# Substitutions in a minibinder against a hemerythrin-like protein

The target is the hemerythrin-like domain-containing protein of Zhouia amylolytica.

Target sequence: MVLYSNPKYLEWKGVEEMHHDATRWMSELQFLENEHRFLEDLLGTYFLKLSSEKYYDEGKSIAQELSVIGDQIKPYIDEVRSHNNELEVLIDGVDQPFEEKEVKATHRMLQDKIVHFISQFNELKLKLYVVVQEIMKESKAKHLLK

Starting binder sequence: SADRRLRRSAIQAARALAEDPDLDDEDREELREKVRAVEDEDDFDPSALIALVALIIYLLANR

Co-folded model of the target and the binder:
């Protein structure tokens, strides 16, 4: 008999892996929360340069997106925390087949949402980092040409 | 002020980045050194803050 045909065995294997994923997502989201705070302060520091004609369209787009994406971080942290709490109950608890099926469906949905969100965040921060790096290079070159 | 807020958030970001197990030891040490250069809120060299910010941006862009 194949071990993977036993639903209880397969579900326990999946629950521990899902708990590992949820723990990793929590760490990644908390890191993004710190990055978001840094990006907001960076934007504020370079706002005048980002509002210049050269950077106006890109700077405006980044500022709007950063505000919207930042509002999503805490709700995702709350969703992952709630999901992780349910996983911990299943790891410690007695056989709960209905809850295990529901938790797997939730996990797949969260995985898709979190992966997509992190990708969106990373795209935005690269846009800002590139522009700020260019502004910093311009300041450095101006200093050297004095 | 904006510079003091950026300093605080840059230090927080740098300390979080320094805890990344995938960061090599040389980059981690450089990051911590640059944090130390700006730790005094009332007496830090503005160029040290720029250097810290540039390092954070470089490291985060290559994650």
């Amino acid at each position: 008999m194949v071990l993977y045909s036993n639903p209880k065995y397969l579900e326990w294997k999946g629950v521990e892996e899902m708990h590992h994923d949820a723990t990793r997502w929590m760490s990644e989201l908390q890191f993004l929360e710190n990055e978001h705070r840094f990006l907001e302060d960076l934007l504020g520091t370079y706002f005048l340069k980002l509002s210049s004609e050269k950077y106006y369209d890109e700077g405006k787009s980044i500022a709007q997106e950063l505000s919207v994406i930042g509002d999503q971080i805490k709700p995702y942290i709350d969703e992952v925390r709630s999901h992780n709490n349910e996983l911990e109950v299943l790891i410690d608890g007695v056989d709960q087949p209905f809850e295990e099926k529901e938790v797997k469906a939730t996990h797949r949905m969260l995985q898709d949402k979190i992966v997509h969100f992190i990708s969106q965040f990373n795209e935005l921060k690269l846009k800002l980092y590139v522009v700020v790096q260019e502004i910093m290079k311009e300041s450095k070159a101006k200093h050297l040409l004095k | 002020s904006a510079d003091r807020r950026l300093r605080r958030s840059a230090i927080q970001a740098a300390r979080a980045l320094a805890e990344d197990p995938d960061l090599d030891d040389e980059d981690r040490e450089e990051l911590r050194e640059k944090v130390r250069a700006v730790e005094d809120e009332d007496d830090f060299d503005p160029s040290a803050l720029i250097a810290l910010v540039a390092l954070i941006i470089y490291l985060l862009a290559n994650r």

All structures and effects described here come from computation, not from experiment.

## Round 1: R5→E and S9→V

Given R5→E and S9→V in the binder, the model expects diminished binding. In the parent sequence, S9 hydrogen-bonds to target D41, which R5 grazes. The variant cannot be placed reliably, but losing a hydroxyl and adding a negative charge beside an aspartate are both plausible costs.

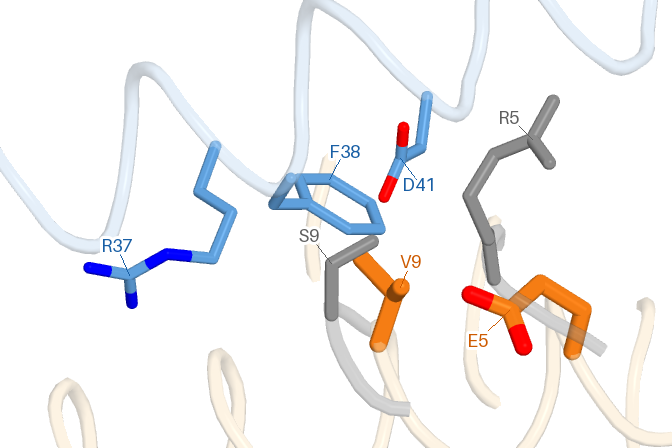
S9→V and R5→E, with old side chains gray, new ones orange, and target R37, F38 and D41 blue. Here and below, any dashes link polar atoms that lie close in one sampled model; the text follows the consensus of the predictions, so the two can differ.

## Round 2: S9→R

The predicted change in binding for S9→R is a decrease. Serine fits against target R37 and D41. Arginine could in principle pair with the aspartate, but may be too long or be repelled by R37; its pose is too uncertain to tell.

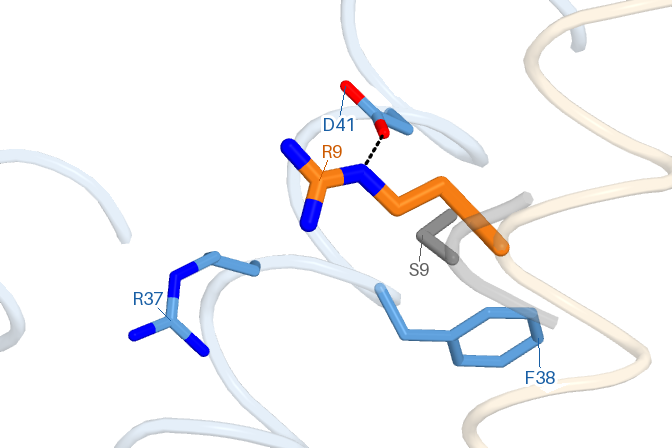
S9→R beside target R37, F38 and D41.

## Round 3: S9→A and I57→F

Evaluated together, S9→A and I57→F hurt predicted binding and yield no trustworthy complex. Alanine cannot keep the side-chain hydrogen bond to target D41, and a rigid ring may fit poorly where isoleucine meets target F38, Y129, V132 and Q133. Either could be responsible.

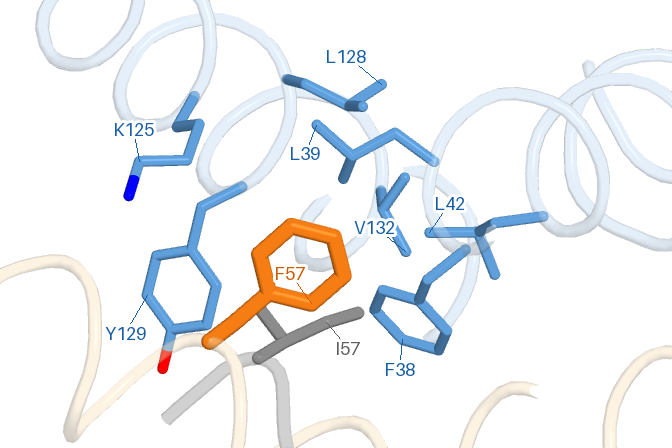
I57→F among target residues including F38, Y129 and V132.

## Round 4: L6→N and S9→W

With L6→N and S9→W, weaker binding is expected. Binder L6 lies against target F38, D41, L42 and T45, a partly hydrophobic patch that probably suits asparagine less well. Tryptophan may also overfill the serine's space, although the new arrangement is unresolved.

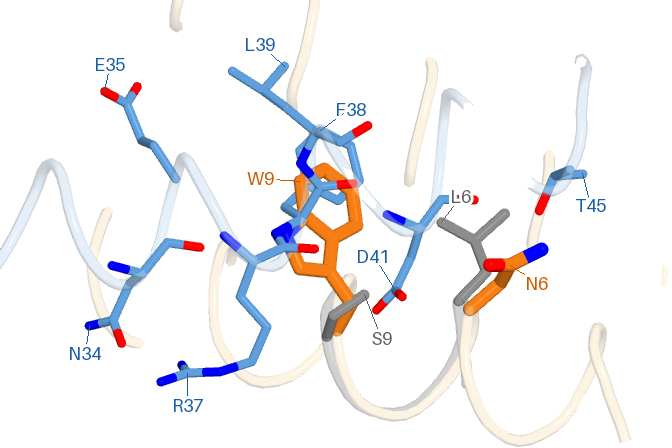
S9→W and L6→N, laid onto the parent's pose, near target R37, F38, D41 and T45.

## Round 5: L6→I

For L6→I, computed binding decreases. Isoleucine matches leucine in size but branches closer to the backbone, so the patch around target F38 and L42 may select for shape as well as hydrophobicity. No dependable structure is available to confirm this.

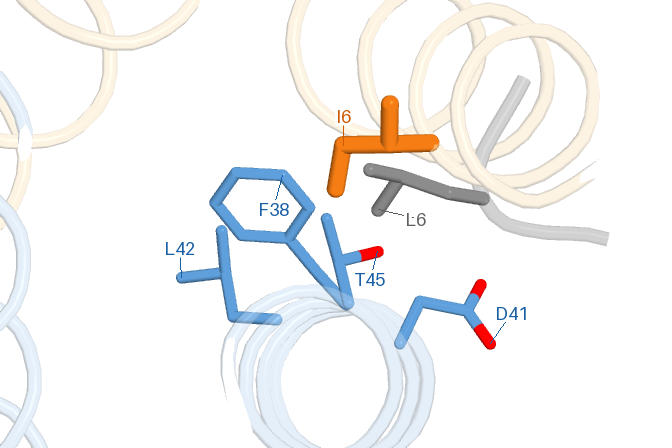
L6→I with target F38, D41, L42 and T45.

## Round 6: S9→P and L17→Q

On evaluation, S9→P and L17→Q impair modelled binding and leave the binder's position in doubt. Proline removes the hydroxyl that bonds to target D41 and may distort helix 1, while glutamine puts a polar group where leucine touches target F31.

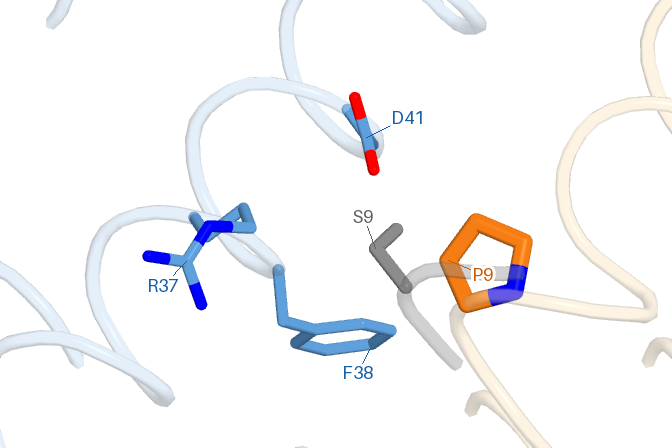
S9→P near target R37, F38 and D41.

## Round 7: Q12→R

Given Q12→R, the model expects essentially unaltered binding. Binder Q12 hydrogen-bonds to target R37, a role arginine is unlikely to fill, and the variant has no reliable pose. The contacts do not explain this tolerance. The starting design remains the parent sequence.

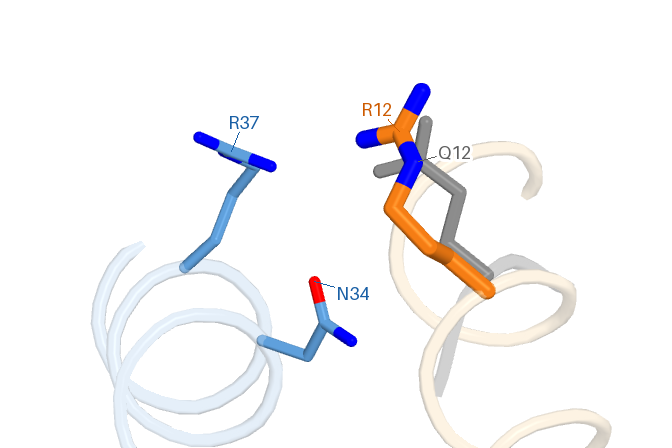
Q12→R with target N34 and R37.

## Round 8: I57→M

The predicted change for I57→M is an increase in binding. From helix 3, methionine keeps isoleucine's contacts with target F38 and Y129, and exchanges target V132 and Q133 for L39, L42 and L128. Its flexible, unbranched chain probably adapts better to this hydrophobic surface.

Binder S9, Q12 and V53 also gain contacts with target F38, N34 and L42, respectively, while binder L60 loses target Y129. M57 enters the parent sequence.

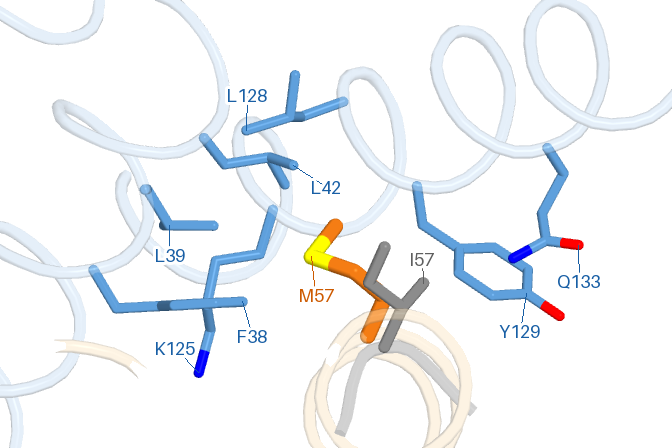
I57→M among target residues including F38, L39, L42, L128 and Y129.

## Round 9: L60→T and A61→E

Evaluated as a pair, L60→T and A61→E greatly help predicted binding. Where leucine rests against target E35 and F38, threonine makes a hydrogen bond to target Y129 and a backbone hydrogen bond to target K125. Position 61 touches Y129 both before and after.

Binder M57 trades target F38 for Q133, and binder Q12 and V53 lose their recent gains. The new hydrogen bonds may outweigh the lost packing, though this round cannot divide the credit. Both substitutions are carried forward.

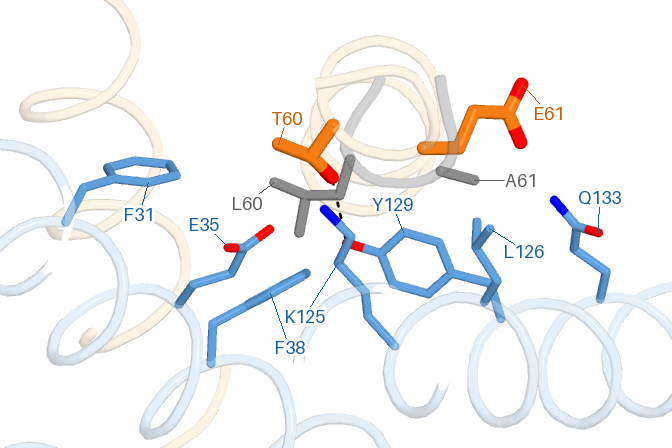
L60→T and A61→E with target residues including E35, F38, K125 and Y129.

## Round 10: A16→L and R63→S

With A16→L and R63→S, much weaker binding is expected. Leucine keeps alanine's contact with target F31 and adds N34, but serine in the terminal loop gives up arginine's hold on F31. Binder L17 also loses F31, and binder E61 loses target Y129. These losses seem to outweigh the gain.

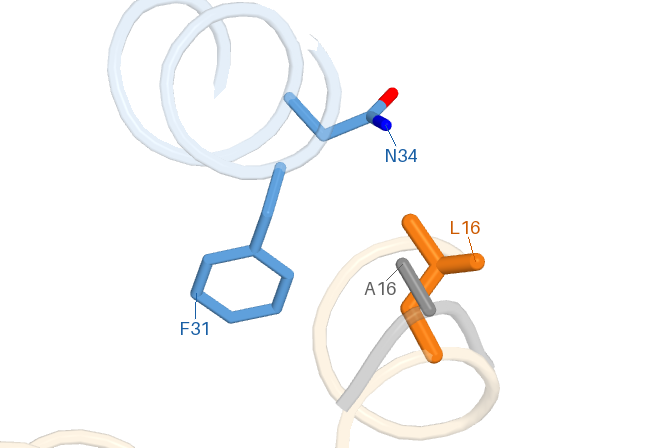
A16→L beside target F31 and N34.

## Round 11: S9→F and I56→P

For S9→F and I56→P, computed binding falls sharply, and no credible pose emerges. Phenylalanine cannot reproduce serine's bond to target D41. Proline replaces an isoleucine that lies against target F38, and may kink helix 3.

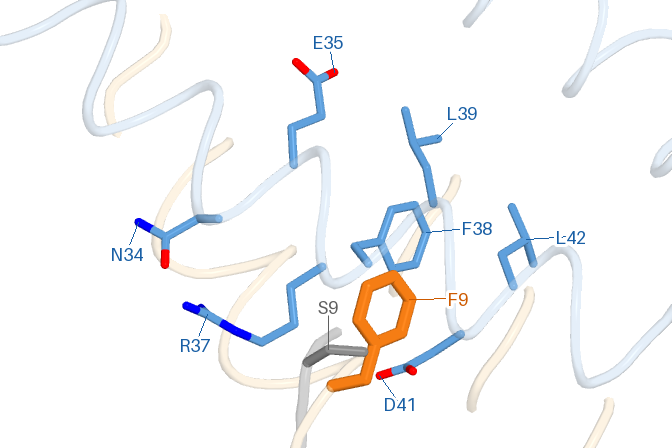
S9→F, laid onto the parent's pose, near target R37, F38 and D41.

## Round 12: T60→Y

Evaluated alone, T60→Y severely hurts predicted binding. Tyrosine contacts target F31, E35 and Y129 but forfeits the hydrogen bonds to K125 and Y129. As with the earlier leucine, bulk here appears to be worth less than threonine's compact polar interactions.

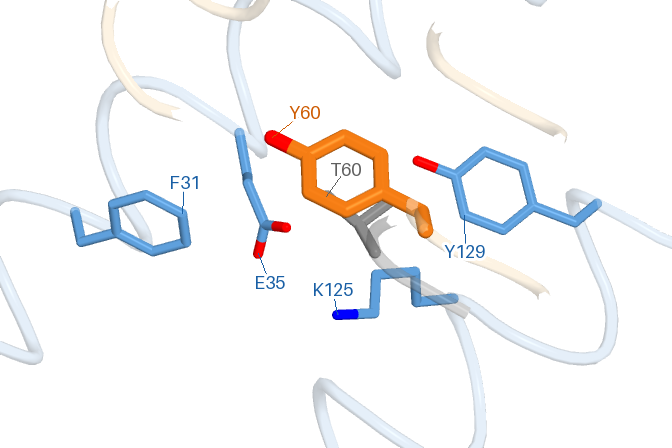
T60→Y with target F31, E35, K125 and Y129.

## Round 13: E61→N

Given E61→N, the model expects greatly diminished binding. Glutamate leans on target Y129, whereas the shorter, neutral asparagine only brushes target L126 and Y129. Alanine also made the Y129 contact, so length alone is an unlikely explanation; asparagine's weaker preference for helices may contribute.

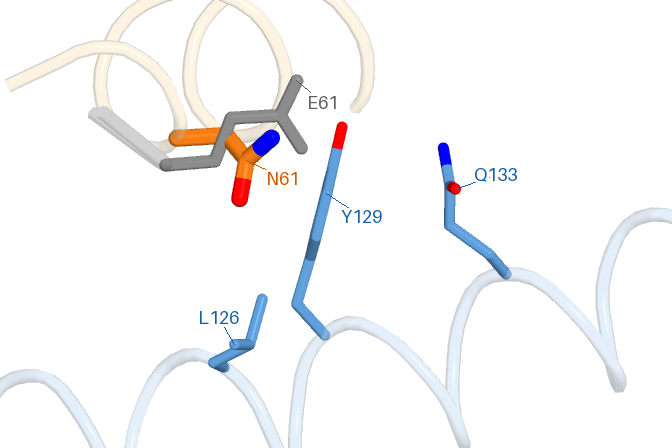
E61→N near target L126, Y129 and Q133.

## Round 14: R5→K and S9→G

The predicted change for R5→K and S9→G is a large decrease in binding. In the current parent sequence, R5 forms a salt bridge with target D41 and S9 hydrogen-bonds to it. Lysine touches D41 without the bridge, and glycine scarcely reaches it. Binder L6 and M57 also lose target F38 and L42, respectively, suggesting a wider loosening.

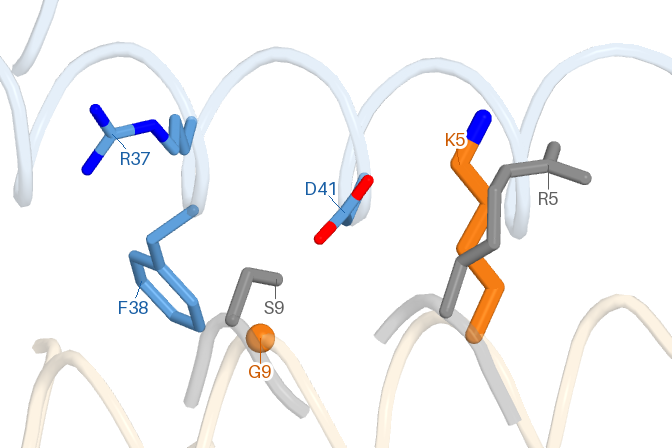
S9→G and R5→K with target R37, F38 and D41.

## Round 15: S9→A and A16→K

On evaluation, S9→A and A16→K strongly impair modelled binding. The geometry is uncertain, but the pair removes the hydroxyl directed at target D41 and introduces a long, charged chain where alanine meets target F31.

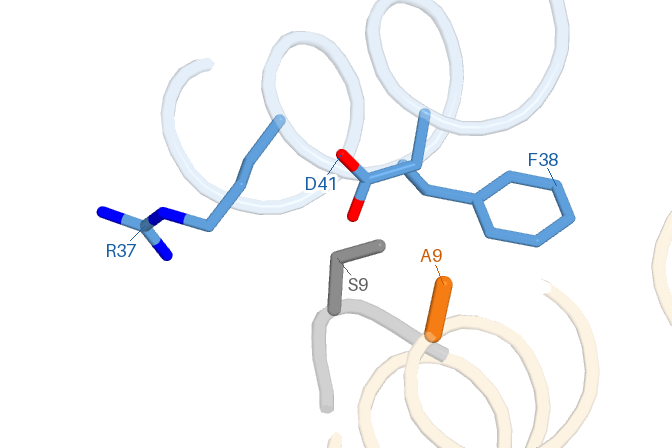
S9→A beside target R37, F38 and D41.

## Round 16: R5→Y and T60→I

With R5→Y and T60→I, far weaker binding is expected, and the binder cannot be positioned with confidence. Tyrosine lacks the charge for a salt bridge to target D41. Isoleucine branches like threonine but has no hydroxyl to offer target Y129. Both helices may therefore lose a polar anchor.

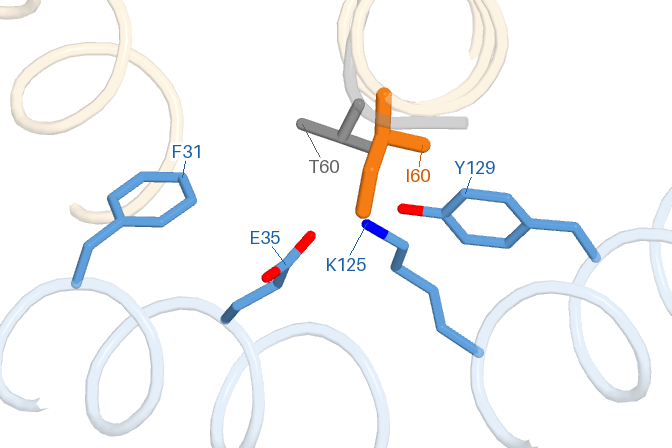
T60→I, laid onto the parent's pose, with target F31, E35, K125 and Y129.

## Round 17: D3→Q and A13→L

For D3→Q and A13→L, computed binding increases. Binder A13 touches only target F38, whereas leucine spans F31, N34, E35 and F38, plausibly filling space between the two aromatic rings. Position 3 stays peripheral: aspartate grazes target T45 and K49, and glutamine only T45.

Binder A2 gains a backbone hydrogen bond to target T45, binder Q12 bonds to target N34, and binder M57 exchanges target L42 for F38. Neither substitution is tested alone, and both join the parent sequence.

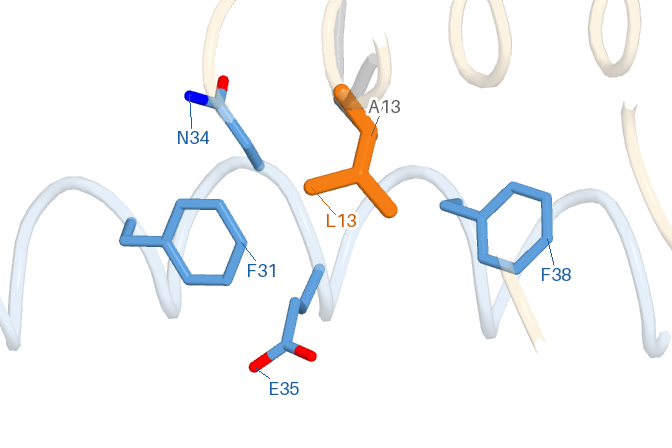
A13→L with target F31, N34, E35 and F38.

## Round 18: R5→S and L6→A

Evaluated together, R5→S and L6→A badly hurt predicted binding. Serine loses the salt bridge to target D41, and alanine only skims D41 and T45, leaving target F38 and L42 behind. Binder Q12 gains packing against target N34, but binder A2, S9 and E61 lose interactions with target T45, F38 and Y129, respectively. The shorter chains probably anchor helix 1 poorly.

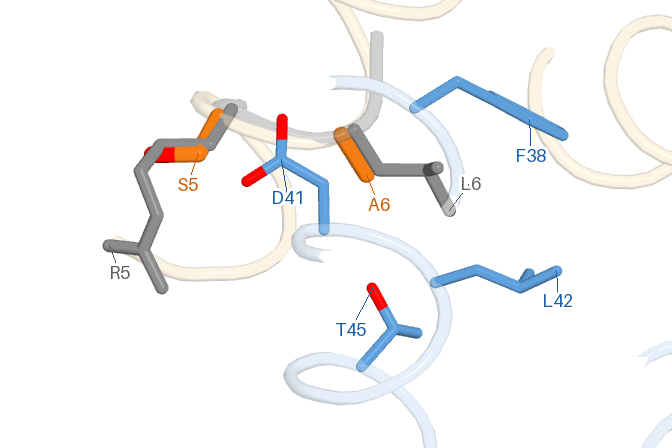
L6→A and R5→S near target F38, D41, L42 and T45.

## Round 19: A2→L

Given A2→L, the model expects little change in binding. The backbone hydrogen bond to target T45 gives way to glancing contact with target G44 and T45, suggesting that this edge contributes little. The substitution is not kept.

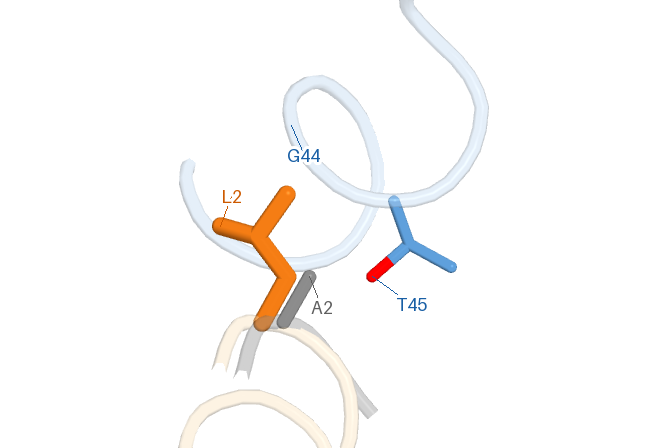
A2→L beside target G44 and T45.

## The resulting design

The best design is that of round 17, carrying D3→Q, A13→L, I57→M, L60→T and A61→E. Its complex is modelled with confidence, and its predicted binding is far better than that of the starting design.

Final binder sequence: SAQRRLRRSAIQLARALAEDPDLDDEDREELREKVRAVEDEDDFDPSALIALVALIMYLTENR

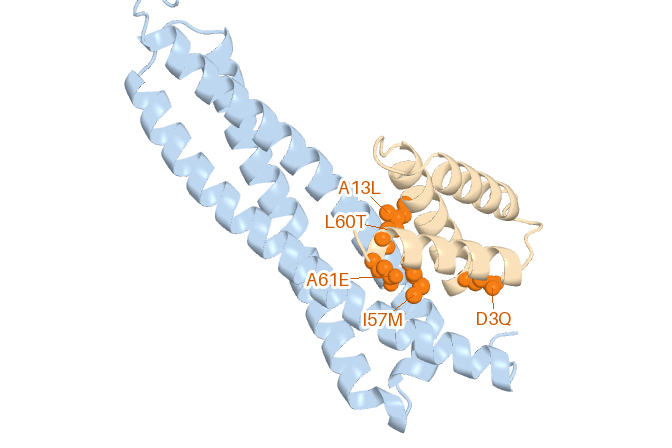
The final complex, with the target pale blue, the binder pale orange, and side chains that differ from the start as orange spheres.

## What the target asks of a binder

The predictions favor hydrophobic coverage of target F31, F38 and Y129, with leucine at binder positions 6 and 13 and flexible methionine at 57. Around this core they favor polar anchors: arginine at 5 and serine at 9 for target D41, and threonine at 60 for target K125 and Y129, with glutamate at 61 against the same tyrosine. The preferences at 5 and 13 rest on paired substitutions, as does most of the evidence at 9.

The predictions disfavor isoleucine at 6, tyrosine at 60 and asparagine at 61, along with every tested variant that replaces R5 or S9, shrinks L6 or puts proline into an interface helix.